# Editing a nanobody against an iron transport protein

The target is the ATP-binding protein of an iron complex transport system from Robiginitalea. The site is mostly helical, mixing charged and nonpolar side chains, and the binder is a 113-residue nanobody.

Target sequence: MNSKDQIPAPHPQDNILLNATKLRIGYSKPELELGPRQGLDFELQSGSLTAIIGINGVGKSTLLRTLAGLQPALGGVVKILGNESDTLSARQQARQLSVVLTNPPASRNLSVRDLIALGRHPYTNWLGQLSALDEQCIADALKLTALESLAQHPCHSLSDGQLQRVLIARALAQQTPLVLLDEPTSHLDLHHKVRILKLLRDISRQPGKAVVFTTHEIDLALQLCTHMLVLFPDNYAFGTPQELIKSKVLESLFPSDSVTFDTVLQRFNIS

Starting nanobody: DVQLVESGGGLVQPGGSLRLSCAASESITSGDIMAWYRQGPGEQRELVAVIFGGGYGLYADSVKGRFTISRDNAKNMVYLLMSNLRPEDTAVYYCNRFDGGPWGQGTQVTVSS

Residues are numbered sequentially, without antibody conventions. All structures and outcomes here are unverified computational predictions. Each variant is built on, and compared with, the best design so far, called the incumbent.

## 1. F52R and G54D

Problem: Would F52R and G54D in the binder's CDR2 strengthen binding?

Solution: No, it is predicted to weaken sharply. F52 rests on the target's V194, L197 and L224, while G54 grazes Q223. The variant has no reliable placement. Arginine probably suits that nonpolar patch poorly, though either edit could be responsible.

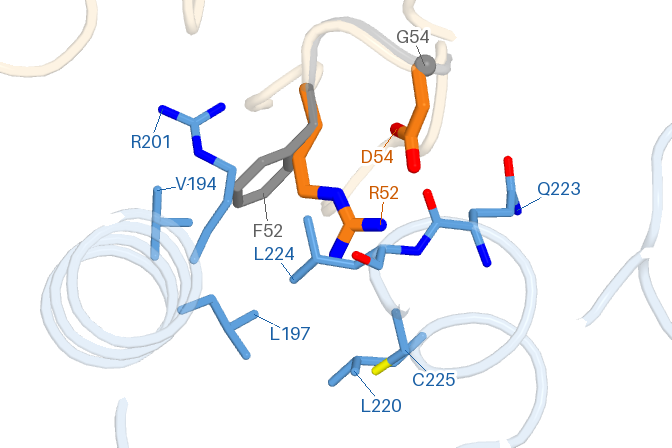
F52R and G54D, overlaid on the earlier pose, near target V194, L197 and Q223, with old side chains gray, new ones orange and target residues blue. In every panel, a dashed line is a polar contact in that particular model; only those that persist from model to model count as bonds in the text.

## 2. I33Y, F98Y and D99Y

Problem: Gain, loss or no change from I33Y in CDR1 with F98Y and D99Y in CDR3?

Solution: A large predicted loss. I33 lies against the target's K198 and R201, and F98 against H191, V194 and R195. D99 hydrogen-bonds to H191 and forms a salt bridge with R195. The tyrosines add bulk and remove a charge, and docking becomes uncertain.

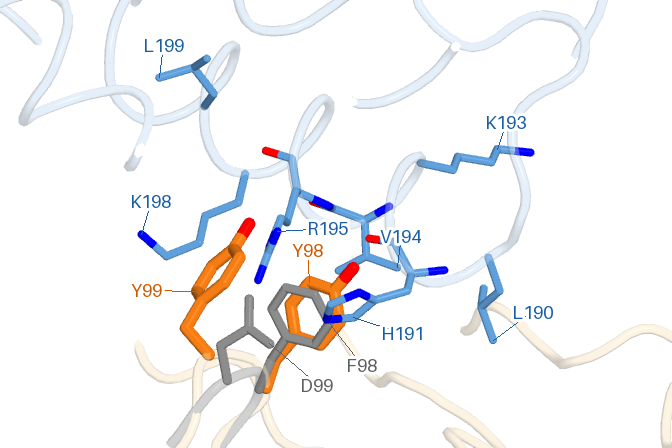
D99Y and F98Y, overlaid on the earlier pose, near target H191, V194 and R195.

## 3. D99Y

Problem: Will the target be bound less tightly after D99Y alone?

Solution: Yes, much less tightly, the model predicts. This edit suffices to unsettle the complex, plausibly because neutral tyrosine cannot replace the salt bridge to the target's R195.

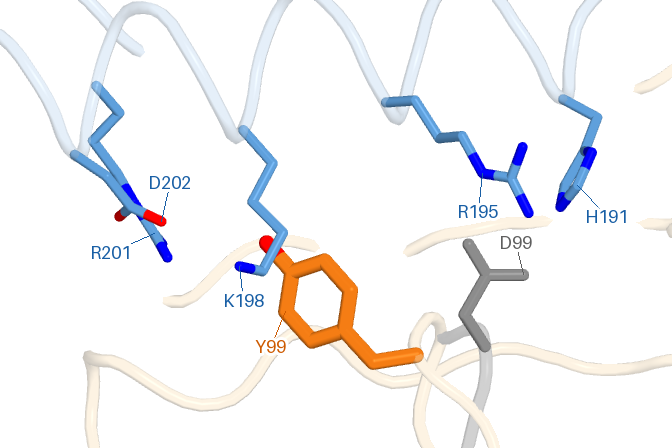
D99Y, overlaid on the earlier pose, near target H191 and R195.

## 4. I33S

Problem: Is the I33S variant a weaker or stronger partner?

Solution: Far weaker, by prediction, with no dependable pose. The target's K198 and R201 have long hydrocarbon stems beneath their charged tips, which isoleucine can cover and small, polar serine probably cannot.

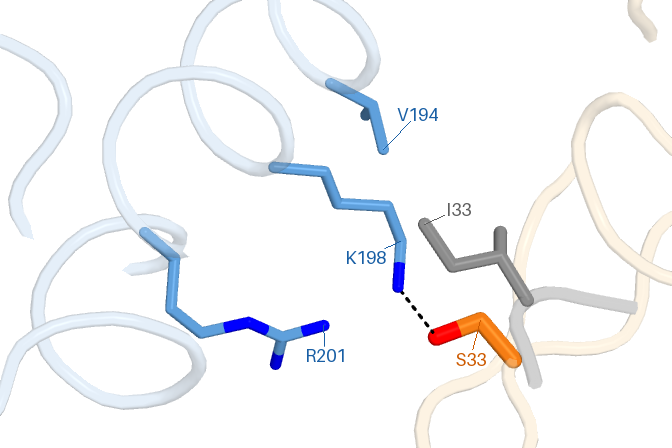
I33S near target K198 and R201.

## 5. F52S, Y56T and D99G

Problem: Where do F52S, Y56T and D99G put the binder relative to the incumbent?

Solution: Far behind in predicted binding, and without a settled position. Y56, in CDR2, lies across the target's D219, L220 and Q223. Its ring, the F52 ring and the D99 charge all disappear together, so their effects cannot be separated.

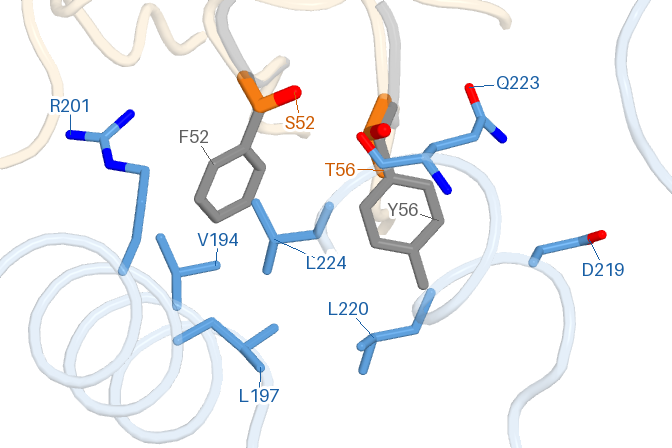
Y56T and F52S, overlaid on the earlier pose, near target V194, L220 and Q223.

## 6. I33A, Y56L and L58M

Problem: If the binder carried I33A, Y56L and L58M, would it bind more strongly?

Solution: No, it is expected to bind far more weakly, and its placement is doubtful. L58, in CDR2, meets the target's L190. All the replacements are nonpolar, so oiliness alone seems insufficient, and size or shape may matter too.

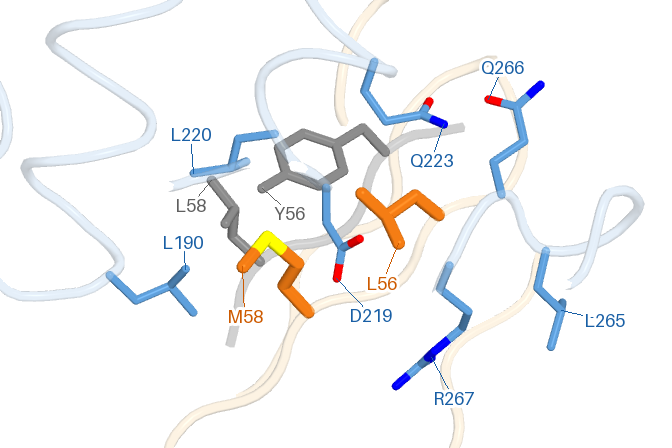
Y56L and L58M near target L190, L220 and Q223.

## 7. F98S

Problem: Does F98S bring a gain, a loss or no change?

Solution: A large computed loss, leaving no trustworthy pose. Serine likely cannot fill the space that the phenyl ring occupies against the target's H191, V194 and R195.

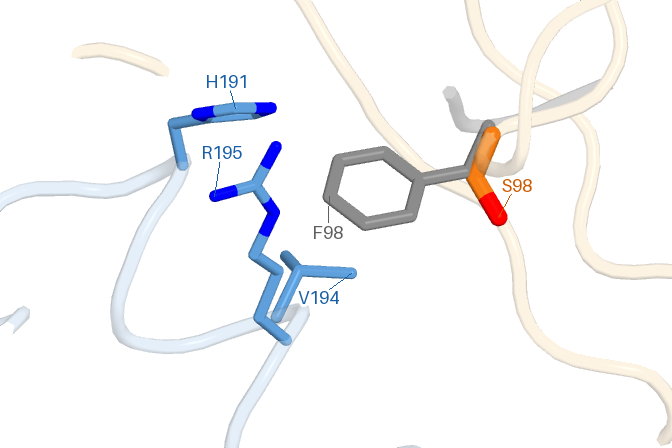
F98S, overlaid on the earlier pose, near target H191, V194 and R195.

## 8. I33Q

Problem: Will I33Q loosen the hold on the target?

Solution: Yes, greatly, according to the prediction. Glutamine is longer than serine, yet docking is again uncertain. The target's K198 and R201 seem to favor isoleucine's branched, nonpolar shape.

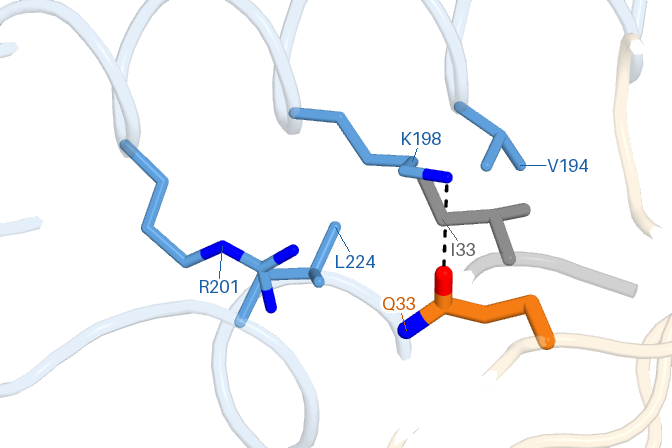
I33Q near target K198 and R201.

## 9. D99H

Problem: Does D99H make a weaker or stronger partner?

Solution: Much weaker, the model suggests, with no clear binding position. Histidine can hydrogen-bond but, like tyrosine, offers no negative charge to the target's R195.

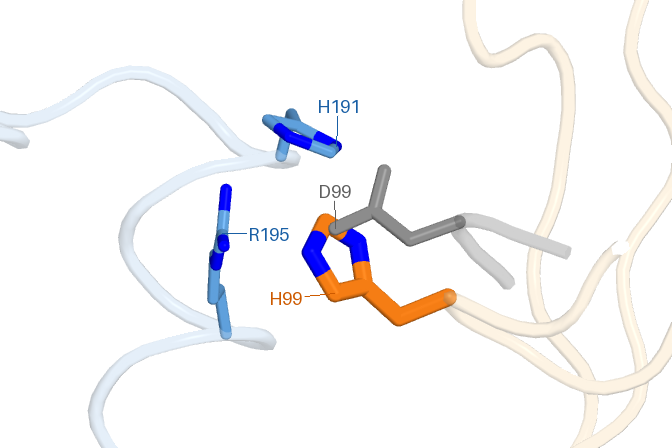
D99H near target H191 and R195.

## 10. F98M and D99G

Problem: Where does the variant with F98M and D99G stand?

Solution: Far behind the incumbent in the prediction, and not reliably docked. Methionine replaces the ring against the target's V194, while glycine removes the acid facing R195. Either might explain the drop.

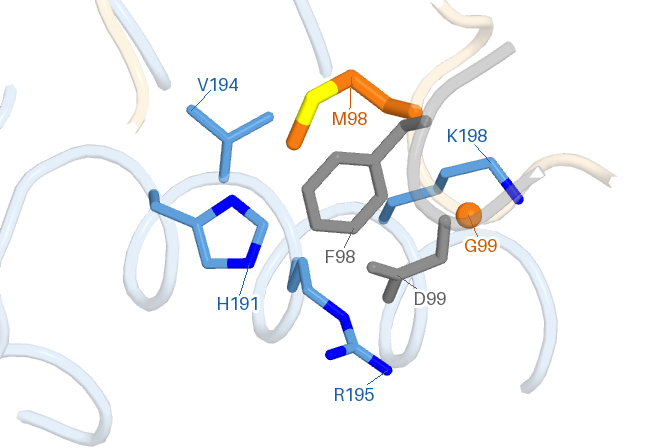
F98M and D99G near target H191, V194 and R195.

## 11. L58N and Y59V

Problem: Would L58N and Y59V in CDR2 tighten binding?

Solution: No, predicted binding falls steeply, and the pose becomes unclear. L58 leans on the target's L190, which Y59 only brushes. These modest contacts do not readily explain so large a loss.

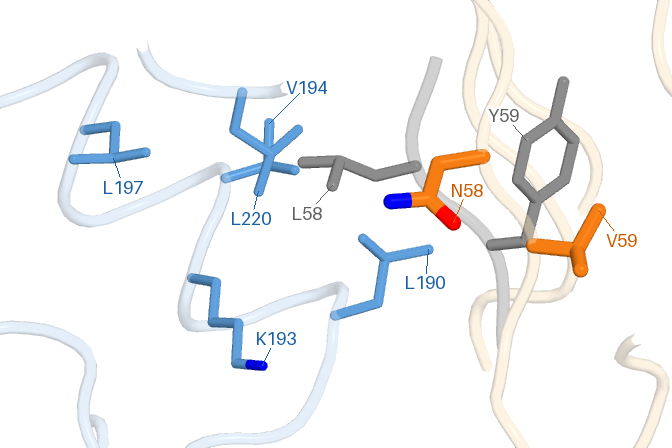
L58N and Y59V near target L190 and K193.

## 12. D99E

Problem: Gain, loss or no change from D99E?

Solution: A predicted gain. Glutamate keeps the hydrogen bond to the target's H191 and the salt bridge with R195, and now also packs against H191. Its extra methylene probably improves the fit while preserving the charge. This variant becomes the incumbent.

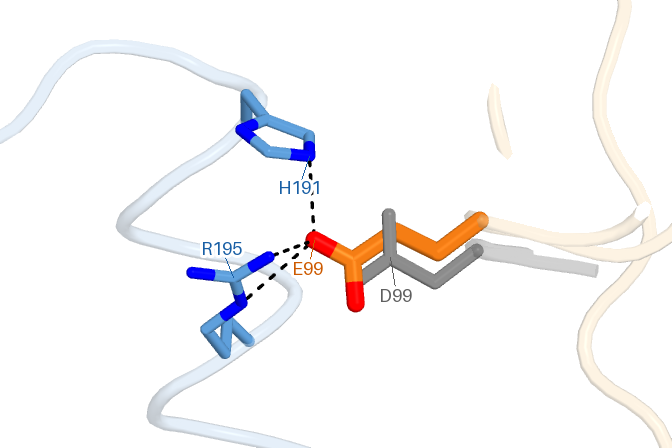
D99E near target H191 and R195.

## 13. G55P, L58E and Y59D

Problem: Will the target be held less tightly after G55P, L58E and Y59D in CDR2?

Solution: No, about equally tightly in the model. Position 55 loses its faint touch on the target's Q223, and position 59 still skims L190. L58 has only glancing contacts in the incumbent, whereas E58 packs against L190 and L220 but nears the like-charged D219.

Elsewhere, binder V50 gains L190, F52 trades L197 for L220, and Y56 leaves L220 and Q223 for L265. These shifts may cancel out. The incumbent stays.

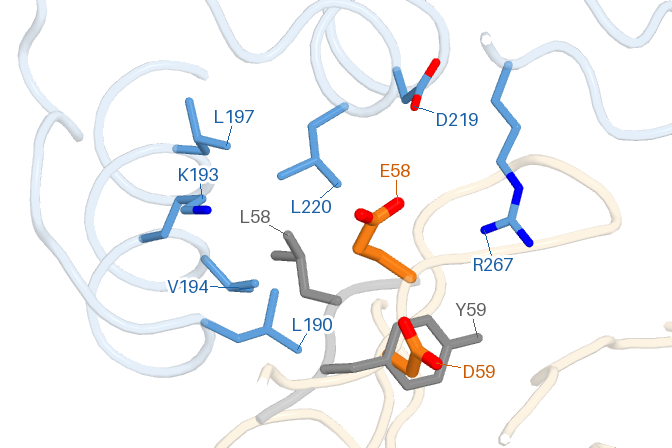
L58E and Y59D near target L190, D219 and L220.

## 14. G31I and G55D

Problem: With G31I in CDR1 and G55D in CDR2, is the binder a weaker or stronger partner?

Solution: Stronger, as modelled. Position 31 keeps its backbone hydrogen bond to the target's R201. Position 55 goes from grazing Q223 to making a backbone hydrogen bond with it. Replacing flexible glycines may steady the loops, though neither edit is tested alone. Both enter the incumbent.

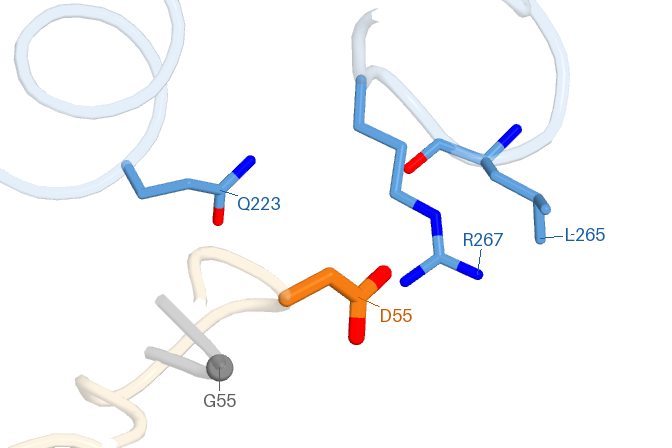
G55D near target Q223.

## 15. D55G, G57A and L58D

Problem: Where do the CDR2 edits D55G, G57A and L58D leave the binder?

Solution: Ahead of the incumbent in predicted binding. Restoring G55 gives up the hydrogen bond to the target's Q223, which A57 now lightly touches. D58 replaces leucine's glancing contacts with packing on L190 and a salt bridge to K193, despite the like-charged E217 nearby. Binder Y56 gains a hydrogen bond to K193 and contact with L197.

Engaging K193 plausibly outweighs the costs, but the credit is shared. All three edits carry forward.

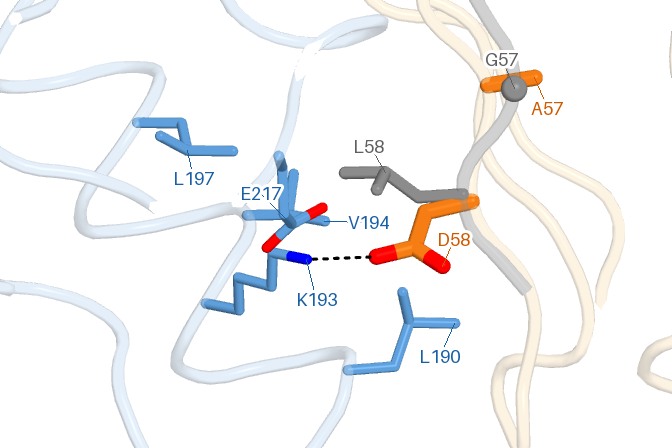
L58D and G57A near target L190, K193 and E217.

## 16. I33N and G55D

Problem: If the binder carried I33N and G55D, would binding strengthen?

Solution: No, it is predicted to weaken drastically, with no credible pose. G55D, beside the target's Q223, was tolerated in an earlier background. Suspicion therefore falls on I33N, another polar replacement against K198 and R201.

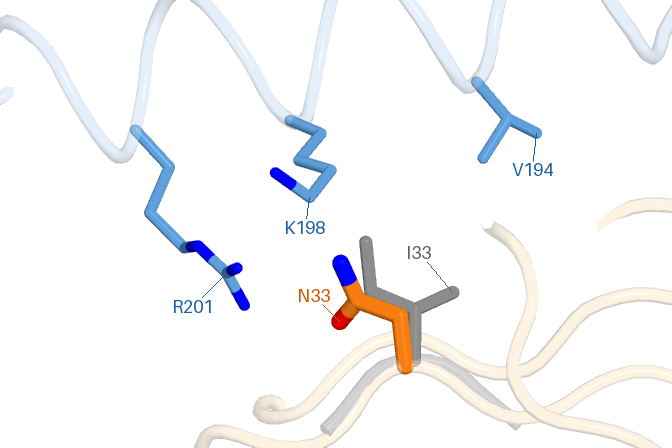
I33N, overlaid on the earlier pose, near target K198 and R201.

## What the predictions favor

The best design is variant 15, carrying G31I, G57A, L58D and D99E. Its modelled interface is confident, and its predicted binding is far better than that of the start.

Final nanobody: DVQLVESGGGLVQPGGSLRLSCAASESITSIDIMAWYRQGPGEQRELVAVIFGGGYADYADSVKGRFTISRDNAKNMVYLLMSNLRPEDTAVYYCNRFEGGPWGQGTQVTVSS

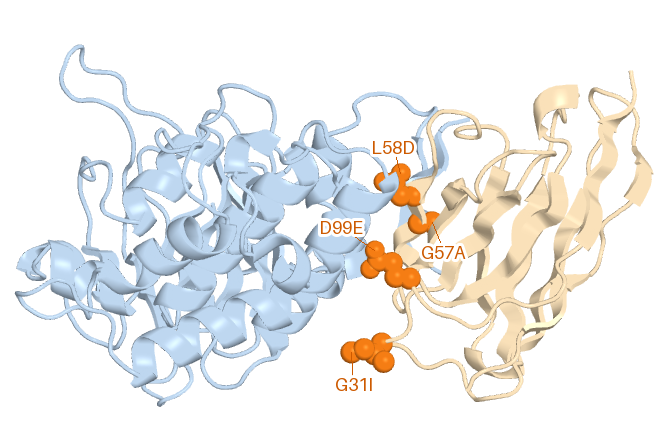
The final complex, target pale blue and binder pale orange, with side chains changed from the start as orange spheres.

The predictions favor a nonpolar core flanked by well-placed acids. Binder L47 and V50 cover the target's L190, H191 and V194. I33 lies against K198 and R201, while I31 packs on R201 and hydrogen-bonds to it through the backbone.

Aromatic rings appear to suit positions 98, 52 and 56, although only 98 is tested alone. F98 covers H191, V194 and R195, and F52 covers V194, L197 and L224. Y56 spans L197, D219, L220 and Q223, and hydrogen-bonds to K193 and E217.

Position 99 favors a negative charge facing R195, preferably glutamate. Aspartate at 58 can pair with K193, although acids there also approach the target's E217 or D219.

The model argues against making I33 smaller or polar, stripping away the aromatic rings, or removing the charge at 99. Positions 55 to 59, apart from Y56, appear to leave more room for change, depending on the combination.